The target was a DUF2750 domain-containing protein from Gammaproteobacteria.

Target sequence: MTDSSVDPQANHDCFVREVRASGLVWGLQSDHGWAVCESVEYEETDVYVFWSTAEQAAIHCTDDWAGYTPASLKLDLFIDTWLAGMSEDGVLVGTNWDAELEGLEVEPSDLAEELLIDEYEEEDDDGPQDDDRDRP

Starting nanobody (VHH), numbered sequentially along the chain: QVQLQESGGGLVQAGGSLRLSCAASGSFIVIDNSGWYRQAPGKQRELLASIDYDGDTNYADSVKDRFTISRDNAKNTVYLQINSLKPEDTAVYYCNSLIVRPPGPLEDYWGQGTQVTVSS

In silico complex, binder last:
């Protein structure tokens, strides 16, 4: 239970990987818009929070967000319209924030580039301790 | 500012066809549900056809064999093909769309209408 699941960068990397695989992004939706927080890094800056699975989003339907419902967005729509518009609006994106709503605040344009980039660079993390077992 | 504009109406002979268009203006908008309505003088506005973002459609029984709703998300435009027109189809035709500029809320928009007049 006390694992390192509160690593913001690992949670972000997980968001990018899982969203690319599933083609879906999950947020919390209400009649008045989508779940939003104030940035801890920048004054007067909104952060919209998204998760890579419905289950991760659903744990946050409490307290101030009790009236919200998990809702999915197709990845192409998220990149082409949501992130582009949010970049123009000067808001930030939170990715796979943990149960205490802690995580990275990322620029929408940077996130869009990450979601479009081939994941091979992340898959090339071979340790220096290889044991020759991966030779054919 | 987001606006809807209908076009494609006009005078047509009975049995003819028209293609109505409803174009949404605005940057970074997403059209969710859309519908076409009509209103003849002295009558209530009636829903003719609806289409959701994924392209699923519904039609009023009175028009389901003659009217076809479709959408082109790249152009932010919704269409109504109206065939085999009858004098009773004479009305002002309106489009209605739920539109969002993400991550804001869905808002309800109406066009100003386009007149369709069918002569016998």

All structures and effects on binding described here were computed, and none has been tested experimentally.

## Round 1

With I29->Y, Y53->W, D54->H and G104->P, the binder was predicted to grip the target far worse than the starting design, which remained the parent. Binder D54 had formed a salt bridge with target K74, which histidine could not be expected to keep. The other positions had only grazed the target: I29 at target T81, Y53 at target L77, and G104 at target G33 and W34. The variant could not be placed reliably, so the lost charge, added bulk and stiffer backbone all remained possible causes.

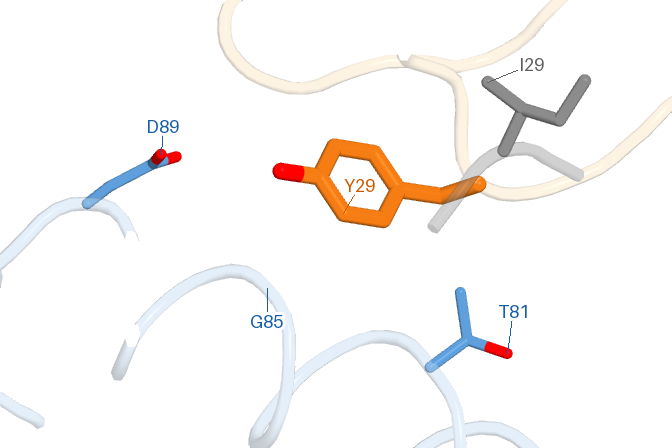
I29->Y laid onto the parent's pose, with the old side chain in gray, the new one in orange, and target T81, G85 and D89 in blue. These views use one predicted model apiece and draw its polar contacts as dashes; the text follows the consensus of the predictions, so the two can differ.

## Round 2

As a result of I29->M, R101->K, P102->I and G104->D, much of the predicted affinity was lost. In the parent's CDR3, R101 formed salt bridges with target E88 and D89, while P102 rested against target T81 and W82, all helical residues. Lysine kept the charge but lacked arginine's broad guanidinium group, and isoleucine removed proline's backbone constraint. No dependable pose emerged to distinguish these effects, and the parent was kept.

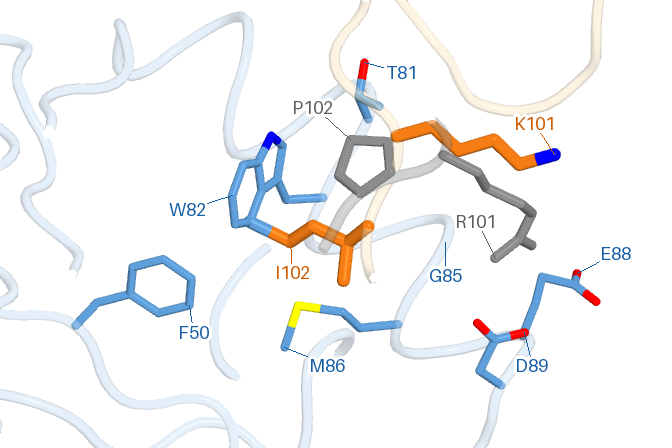
P102->I and R101->K, with target residues including T81, W82, E88 and D89.

## Round 3

The result for P105->H was likely much worse binding. Binder P105 had lain against H32 in a target loop, whereas the histidine variant had no well-defined binding mode and was dropped. This single substitution suggested that the proline mattered, through either its compact ring or its restraint of CDR3.

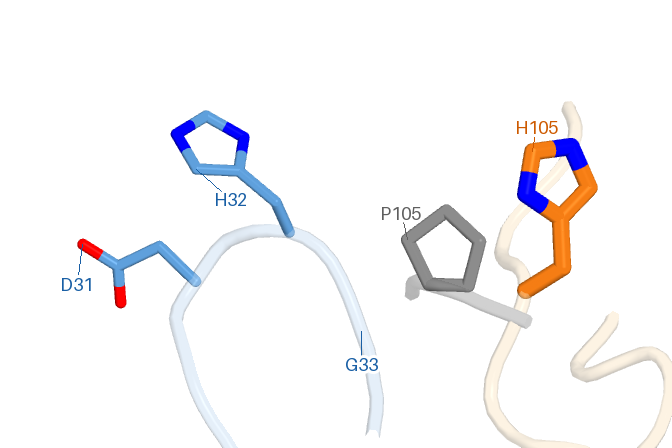
P105->H beside target D31, H32 and G33.

## Round 4

The I29->T variant was a weaker predicted binder than the parent and was not retained. Binder I29 in CDR1 had brushed target T81, while threonine made no persistent contact. The smaller, more polar side chain may have given up some hydrophobic contact, although so marginal an interaction hardly explained the whole result.

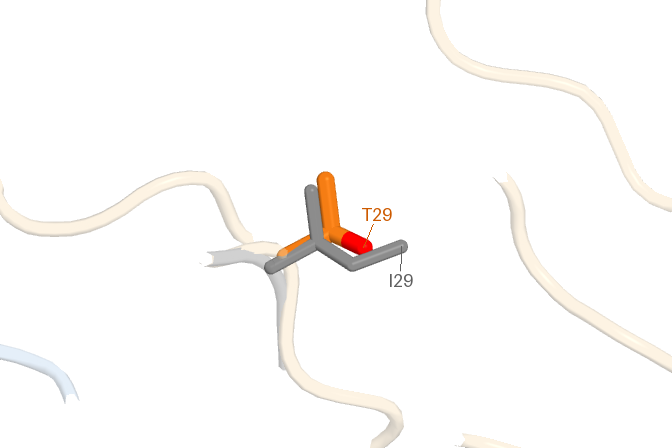
I29->T, with no target residue near enough to be drawn.

## Round 5

V100->E left the nanobody a stronger predicted binder, and this variant became the parent. Valine at this CDR3 position had made no lasting contact, whereas glutamate formed a hydrogen bond with target W34, whose indole NH is a suitable donor for a carboxylate. Binder P103 also gained a backbone-to-backbone hydrogen bond with target W34, while binder P102 lost its packing against target T81. Anchoring CDR3 to the target loop plausibly outweighed that loss.

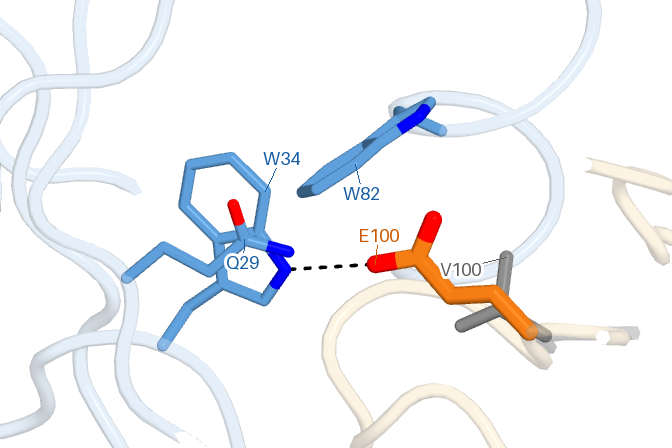
V100->E with target Q29, W34 and W82.

## Round 6

For the binder carrying I29->L, S34->A, E100->V and P102->A, the modeled association was strongly disfavored relative to the parent. The reversion to valine removed the side chain that bonded to target W34, and alanine replaced the proline lying against target W82. Binder I29 and S34 had made little and no steady contact, respectively, so the CDR3 substitutions seemed the likelier causes. No trustworthy pose was available to check this, and the set was discarded.

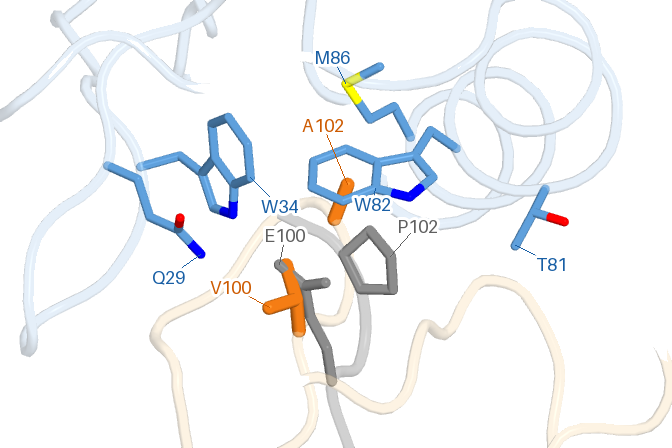
P102->A and E100->V with target Q29, W34, T81, W82 and M86.

## Round 7

With P102->A alone, the binder was expected to grip the target worse, and proline was retained. Alanine still packed against target W82 and also reached target T81, and binder V30 gained contact with that same tryptophan. However, binder P103 lost both its backbone hydrogen bond with target W34 and its packing on target W82. The proline at 102 therefore appeared to help by positioning its neighbor, a role that the new contacts did not replace.

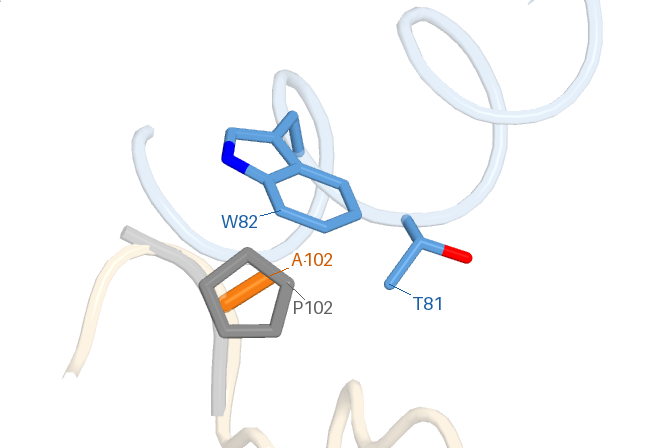
P102->A with target T81 and W82.

## Round 8

As a result of F28->Y, I29->L, Y53->M and L98->D, predicted affinity was gained, and all four were carried into the new parent. Binder Y28 covered target A84, G85 and E88, as phenylalanine had. Binder L29 and M53 still only skimmed target T81 and L77, respectively, and position 98 remained without a stable contact.

The new interactions arose at binder R101, which now packed against target G85 and hydrogen-bonded to its backbone. The substitutions may have seated CDR3 better against the helix, but none could be credited individually.

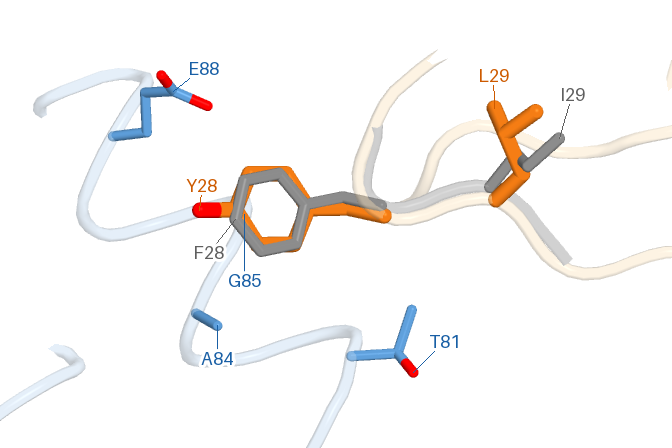
F28->Y and I29->L with target T81, A84, G85 and E88.

## Round 9

For S34->A, the prediction was essentially no change in binding. Neither serine nor alanine at this CDR1 position engaged the target consistently. Binder R101 lost its hydrogen bond to the backbone of target G85, suggesting that this bond alone contributed little. The parent kept serine.

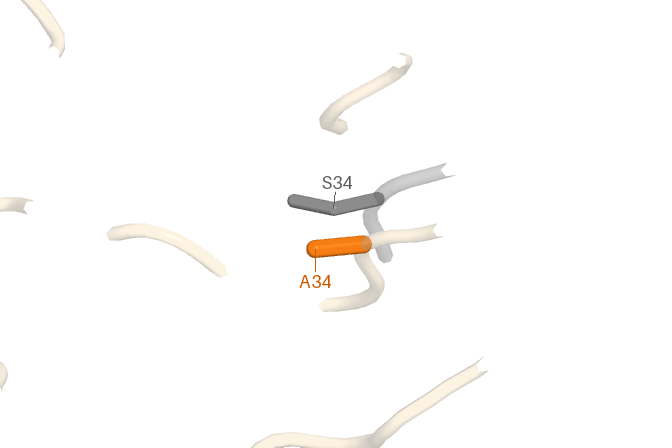
Binder S34->A, with no target residue within drawing range.

## Round 10

The variant with Y28->G, R101->K, P103->W and P105->F was computed to be a much weaker binder than the parent and was set aside. Binder P103 had nestled among target W34, Y48, W82 and M86, where tryptophan was probably too large. Glycine removed the ring covering target A84, G85 and E88, lysine altered the partner of target E88 and D89, and phenylalanine replaced the proline against target H32 and G33. With no credible pose, the loss could not be apportioned.

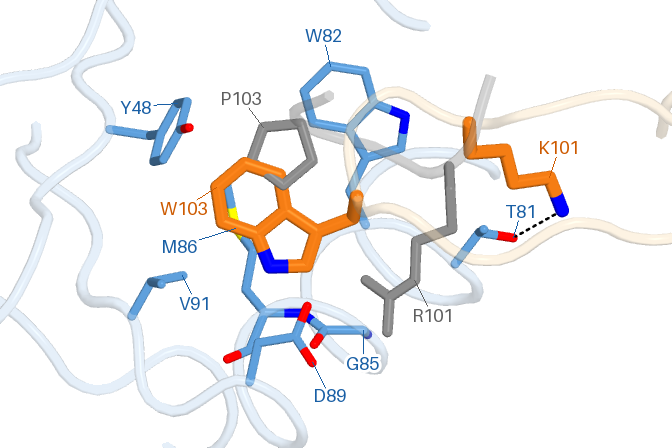
P103->W and R101->K, with target residues including Y48, W82, M86 and D89.

## Round 11

Y28->F, S34->A, M53->Y and E100->V left the nanobody a far weaker predicted binder, and the parent stood. Binder F28 kept the helix contacts of tyrosine, A34 remained disengaged, and Y53 lost methionine's faint contact with target L77. Binder V100 lost glutamate's hydrogen bond to target W34 and its packing against target W82.

Binder P103 also lost its backbone bond with target W34, while binder P102 regained target T81. These changes mirrored round 5 and pointed to E100->V as a likely contributor, although the other substitutions may have added to the loss.

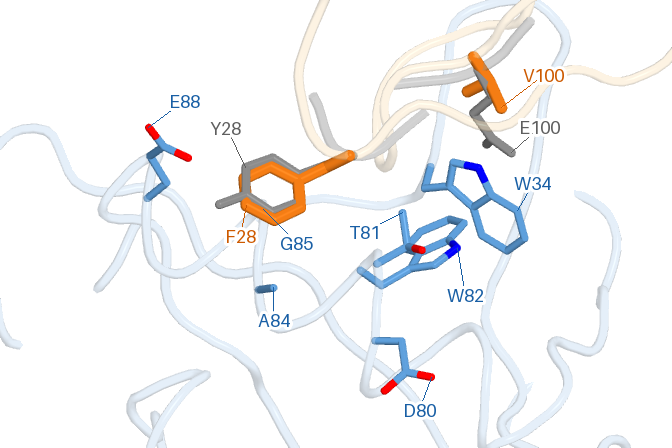
Y28->F and E100->V, with target residues including W34, W82, A84, G85 and E88.

## Round 12

For the binder carrying Y28->R, V30->N, R101->K and P102->R, association was predicted to be heavily disfavored, and the parent was unchanged. Binder Y28 had packed along target A84, G85 and E88, V30 against target L77, and P102 against target W82. Charged or polar replacements probably suited these largely nonpolar contacts poorly, despite the nearby acidic residues. The variant's placement was uncertain, and the lysine at 101 may also have contributed.

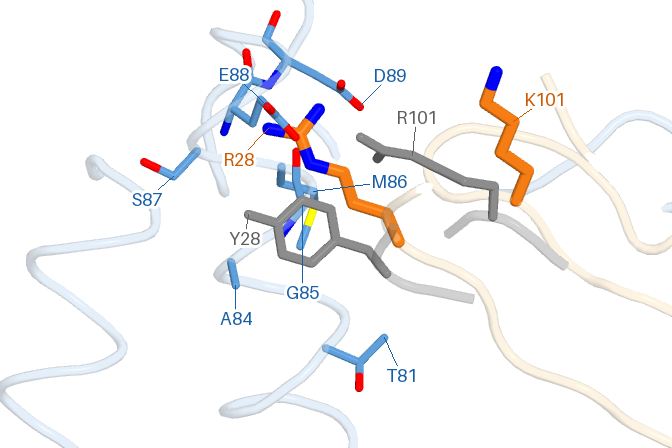
Y28->R and R101->K laid onto the parent's pose, with target residues including A84, G85, E88 and D89.

## Round 13

With P102->W, the modeled binder gripped the target far worse and was not kept. Proline's contact with target W82 gave way to no reliable arrangement at all. Both alanine and tryptophan removed the backbone constraint at this position, and the bulk of the indole may explain why tryptophan cost more.

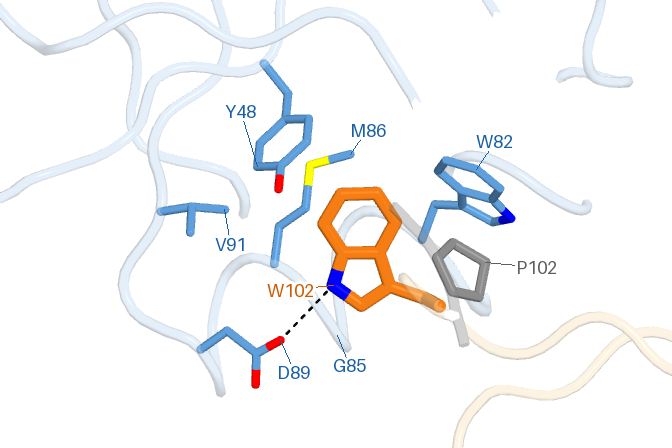
P102->W, with target residues including Y48, W82 and M86.

## Round 14

As a result of Y28->L, P102->L, G104->A and P105->R, computed affinity fell sharply, and the parent was retained. The set removed the aromatic ring on the target helix and the prolines that met target W82, H32 and G33. It also added a methyl group at binder G104, which had lightly touched target G33 and W34. New contacts could not be assigned, but the result agreed with the earlier losses on replacing either proline alone.

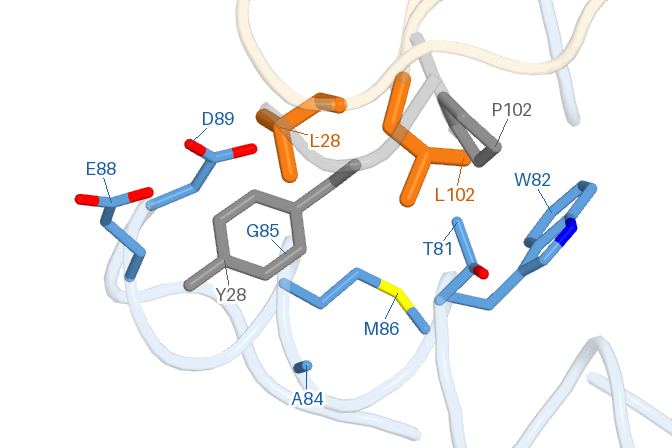
Y28->L and P102->L laid onto the parent's pose, with target residues including W82, A84, G85 and E88.

## Round 15

The outcome for Y28->I, L29->Y, R101->Q and G104->Y was likely much poorer binding, so none was adopted. Neutral glutamine could not reproduce the salt bridges from binder R101 to target E88 and D89. Isoleucine lacked the flat face of binder Y28, and the tyrosines added bulk where contact had been slight. Any of these could have mattered, since no convincing pose was obtained.

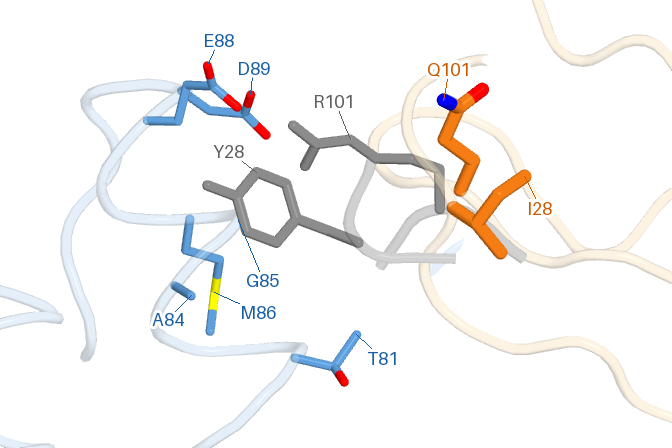
Y28->I and R101->Q laid onto the parent's pose, with target residues including G85, E88 and D89.

## Round 16

The variant with Y28->F, L29->I, R101->F and P103->F was predicted to bind far more weakly than the parent and was rejected. The first two substitutions restored starting residues that had been compatible with a defined pose, which this variant lacked. The likelier causes were thus the removal of the charge facing target E88 and D89 and the introduction of a large ring among target W34, Y48, W82 and M86.

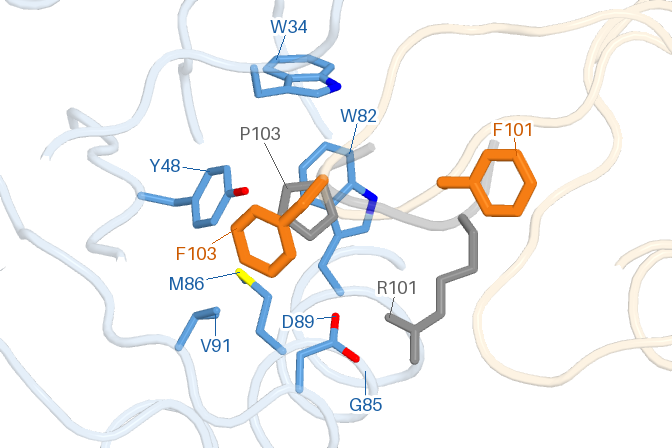
P103->F and R101->F laid onto the parent's pose, with target residues including W34, Y48, W82, M86 and D89.

## Round 17

P103->V left the nanobody a much weaker predicted binder, and proline stayed. Binder P103 had combined a backbone hydrogen bond to target W34 with packing against target W34, Y48, W82 and M86, whereas the valine variant could not be positioned with confidence. Because valine is also small and nonpolar, hydrophobicity alone seemed insufficient. Proline's fixed backbone and favorable stacking against aromatic rings probably both mattered.

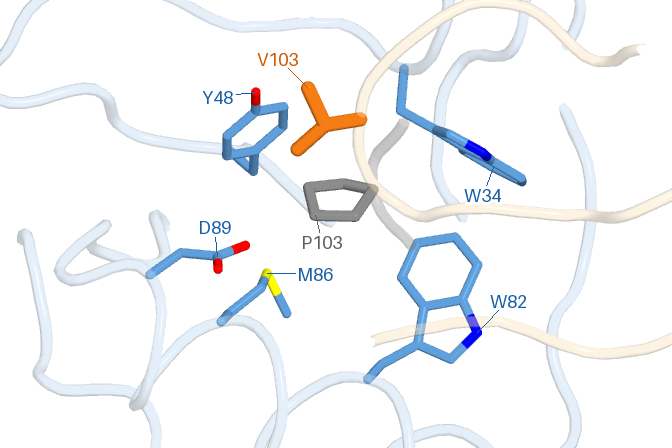
P103->V laid onto the parent's pose, with target W34, Y48, W82, M86 and D89.

## Round 18

For the binder carrying N33->L, the predicted association was on par with the parent, which was kept. Neither asparagine nor leucine at this CDR1 position made sustained contact with the target, which probably explained why the change in polarity was tolerated.

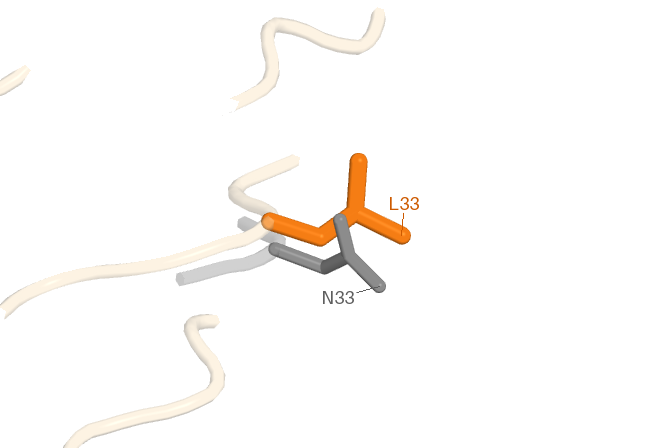
Binder N33->L, with no target residue close enough to be shown.

## The best design and what the target favored

The best design was the parent established in round 8, carrying F28->Y, I29->L, Y53->M, L98->D and V100->E. It was predicted to bind far better than the starting nanobody, with moderate confidence in the modeled interface.

Final sequence: QVQLQESGGGLVQAGGSLRLSCAASGSYLVIDNSGWYRQAPGKQRELLASIDMDGDTNYADSVKDRFTISRDNAKNTVYLQINSLKPEDTAVYYCNSDIERPPGPLEDYWGQGTQVTVSS

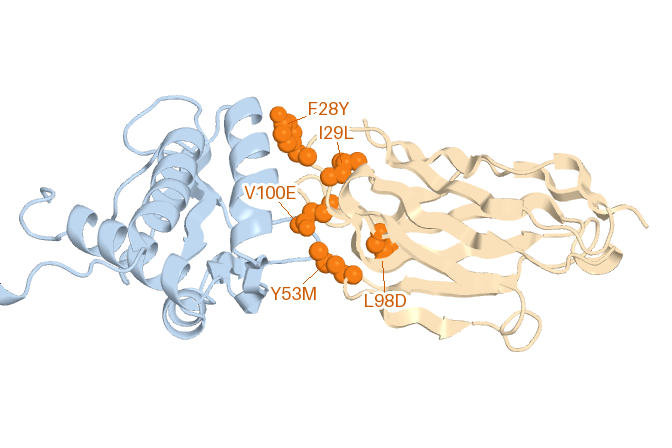
The whole final complex, with the target in pale blue, the binder in pale orange, and side chains that differ from the start as orange spheres.

The predictions favored an interface carried mainly by binder positions 100 to 105. Glutamate at 100 supplied a hydrogen-bond acceptor for target W34 and was the only substitution shown to help on its own. Arginine at 101 paired with target E88 and D89; every variant replacing it fared poorly, although it was never changed alone. Proline was preferred at 102 against target W82, at 103 among target W34, Y48, W82 and M86, and at 105 against target H32 and G33. In CDR1, an aromatic residue at 28 covered the helix around target G85, and a small hydrophobic residue at 30 met target L77, though neither preference was tested in isolation.

The predictions argued most clearly against replacing any of these three prolines, and also against threonine at binder 29 and valine at 100. Replacing binder G104 was unfavorable in every combination tried but was never examined separately. Binder positions 33 and 34 each tolerated the one substitution tested alone. Overall, the models favored a compact, proline-constrained CDR3 against the target's aromatic residues, supported by well-placed polar contacts, over larger side chains in that loop.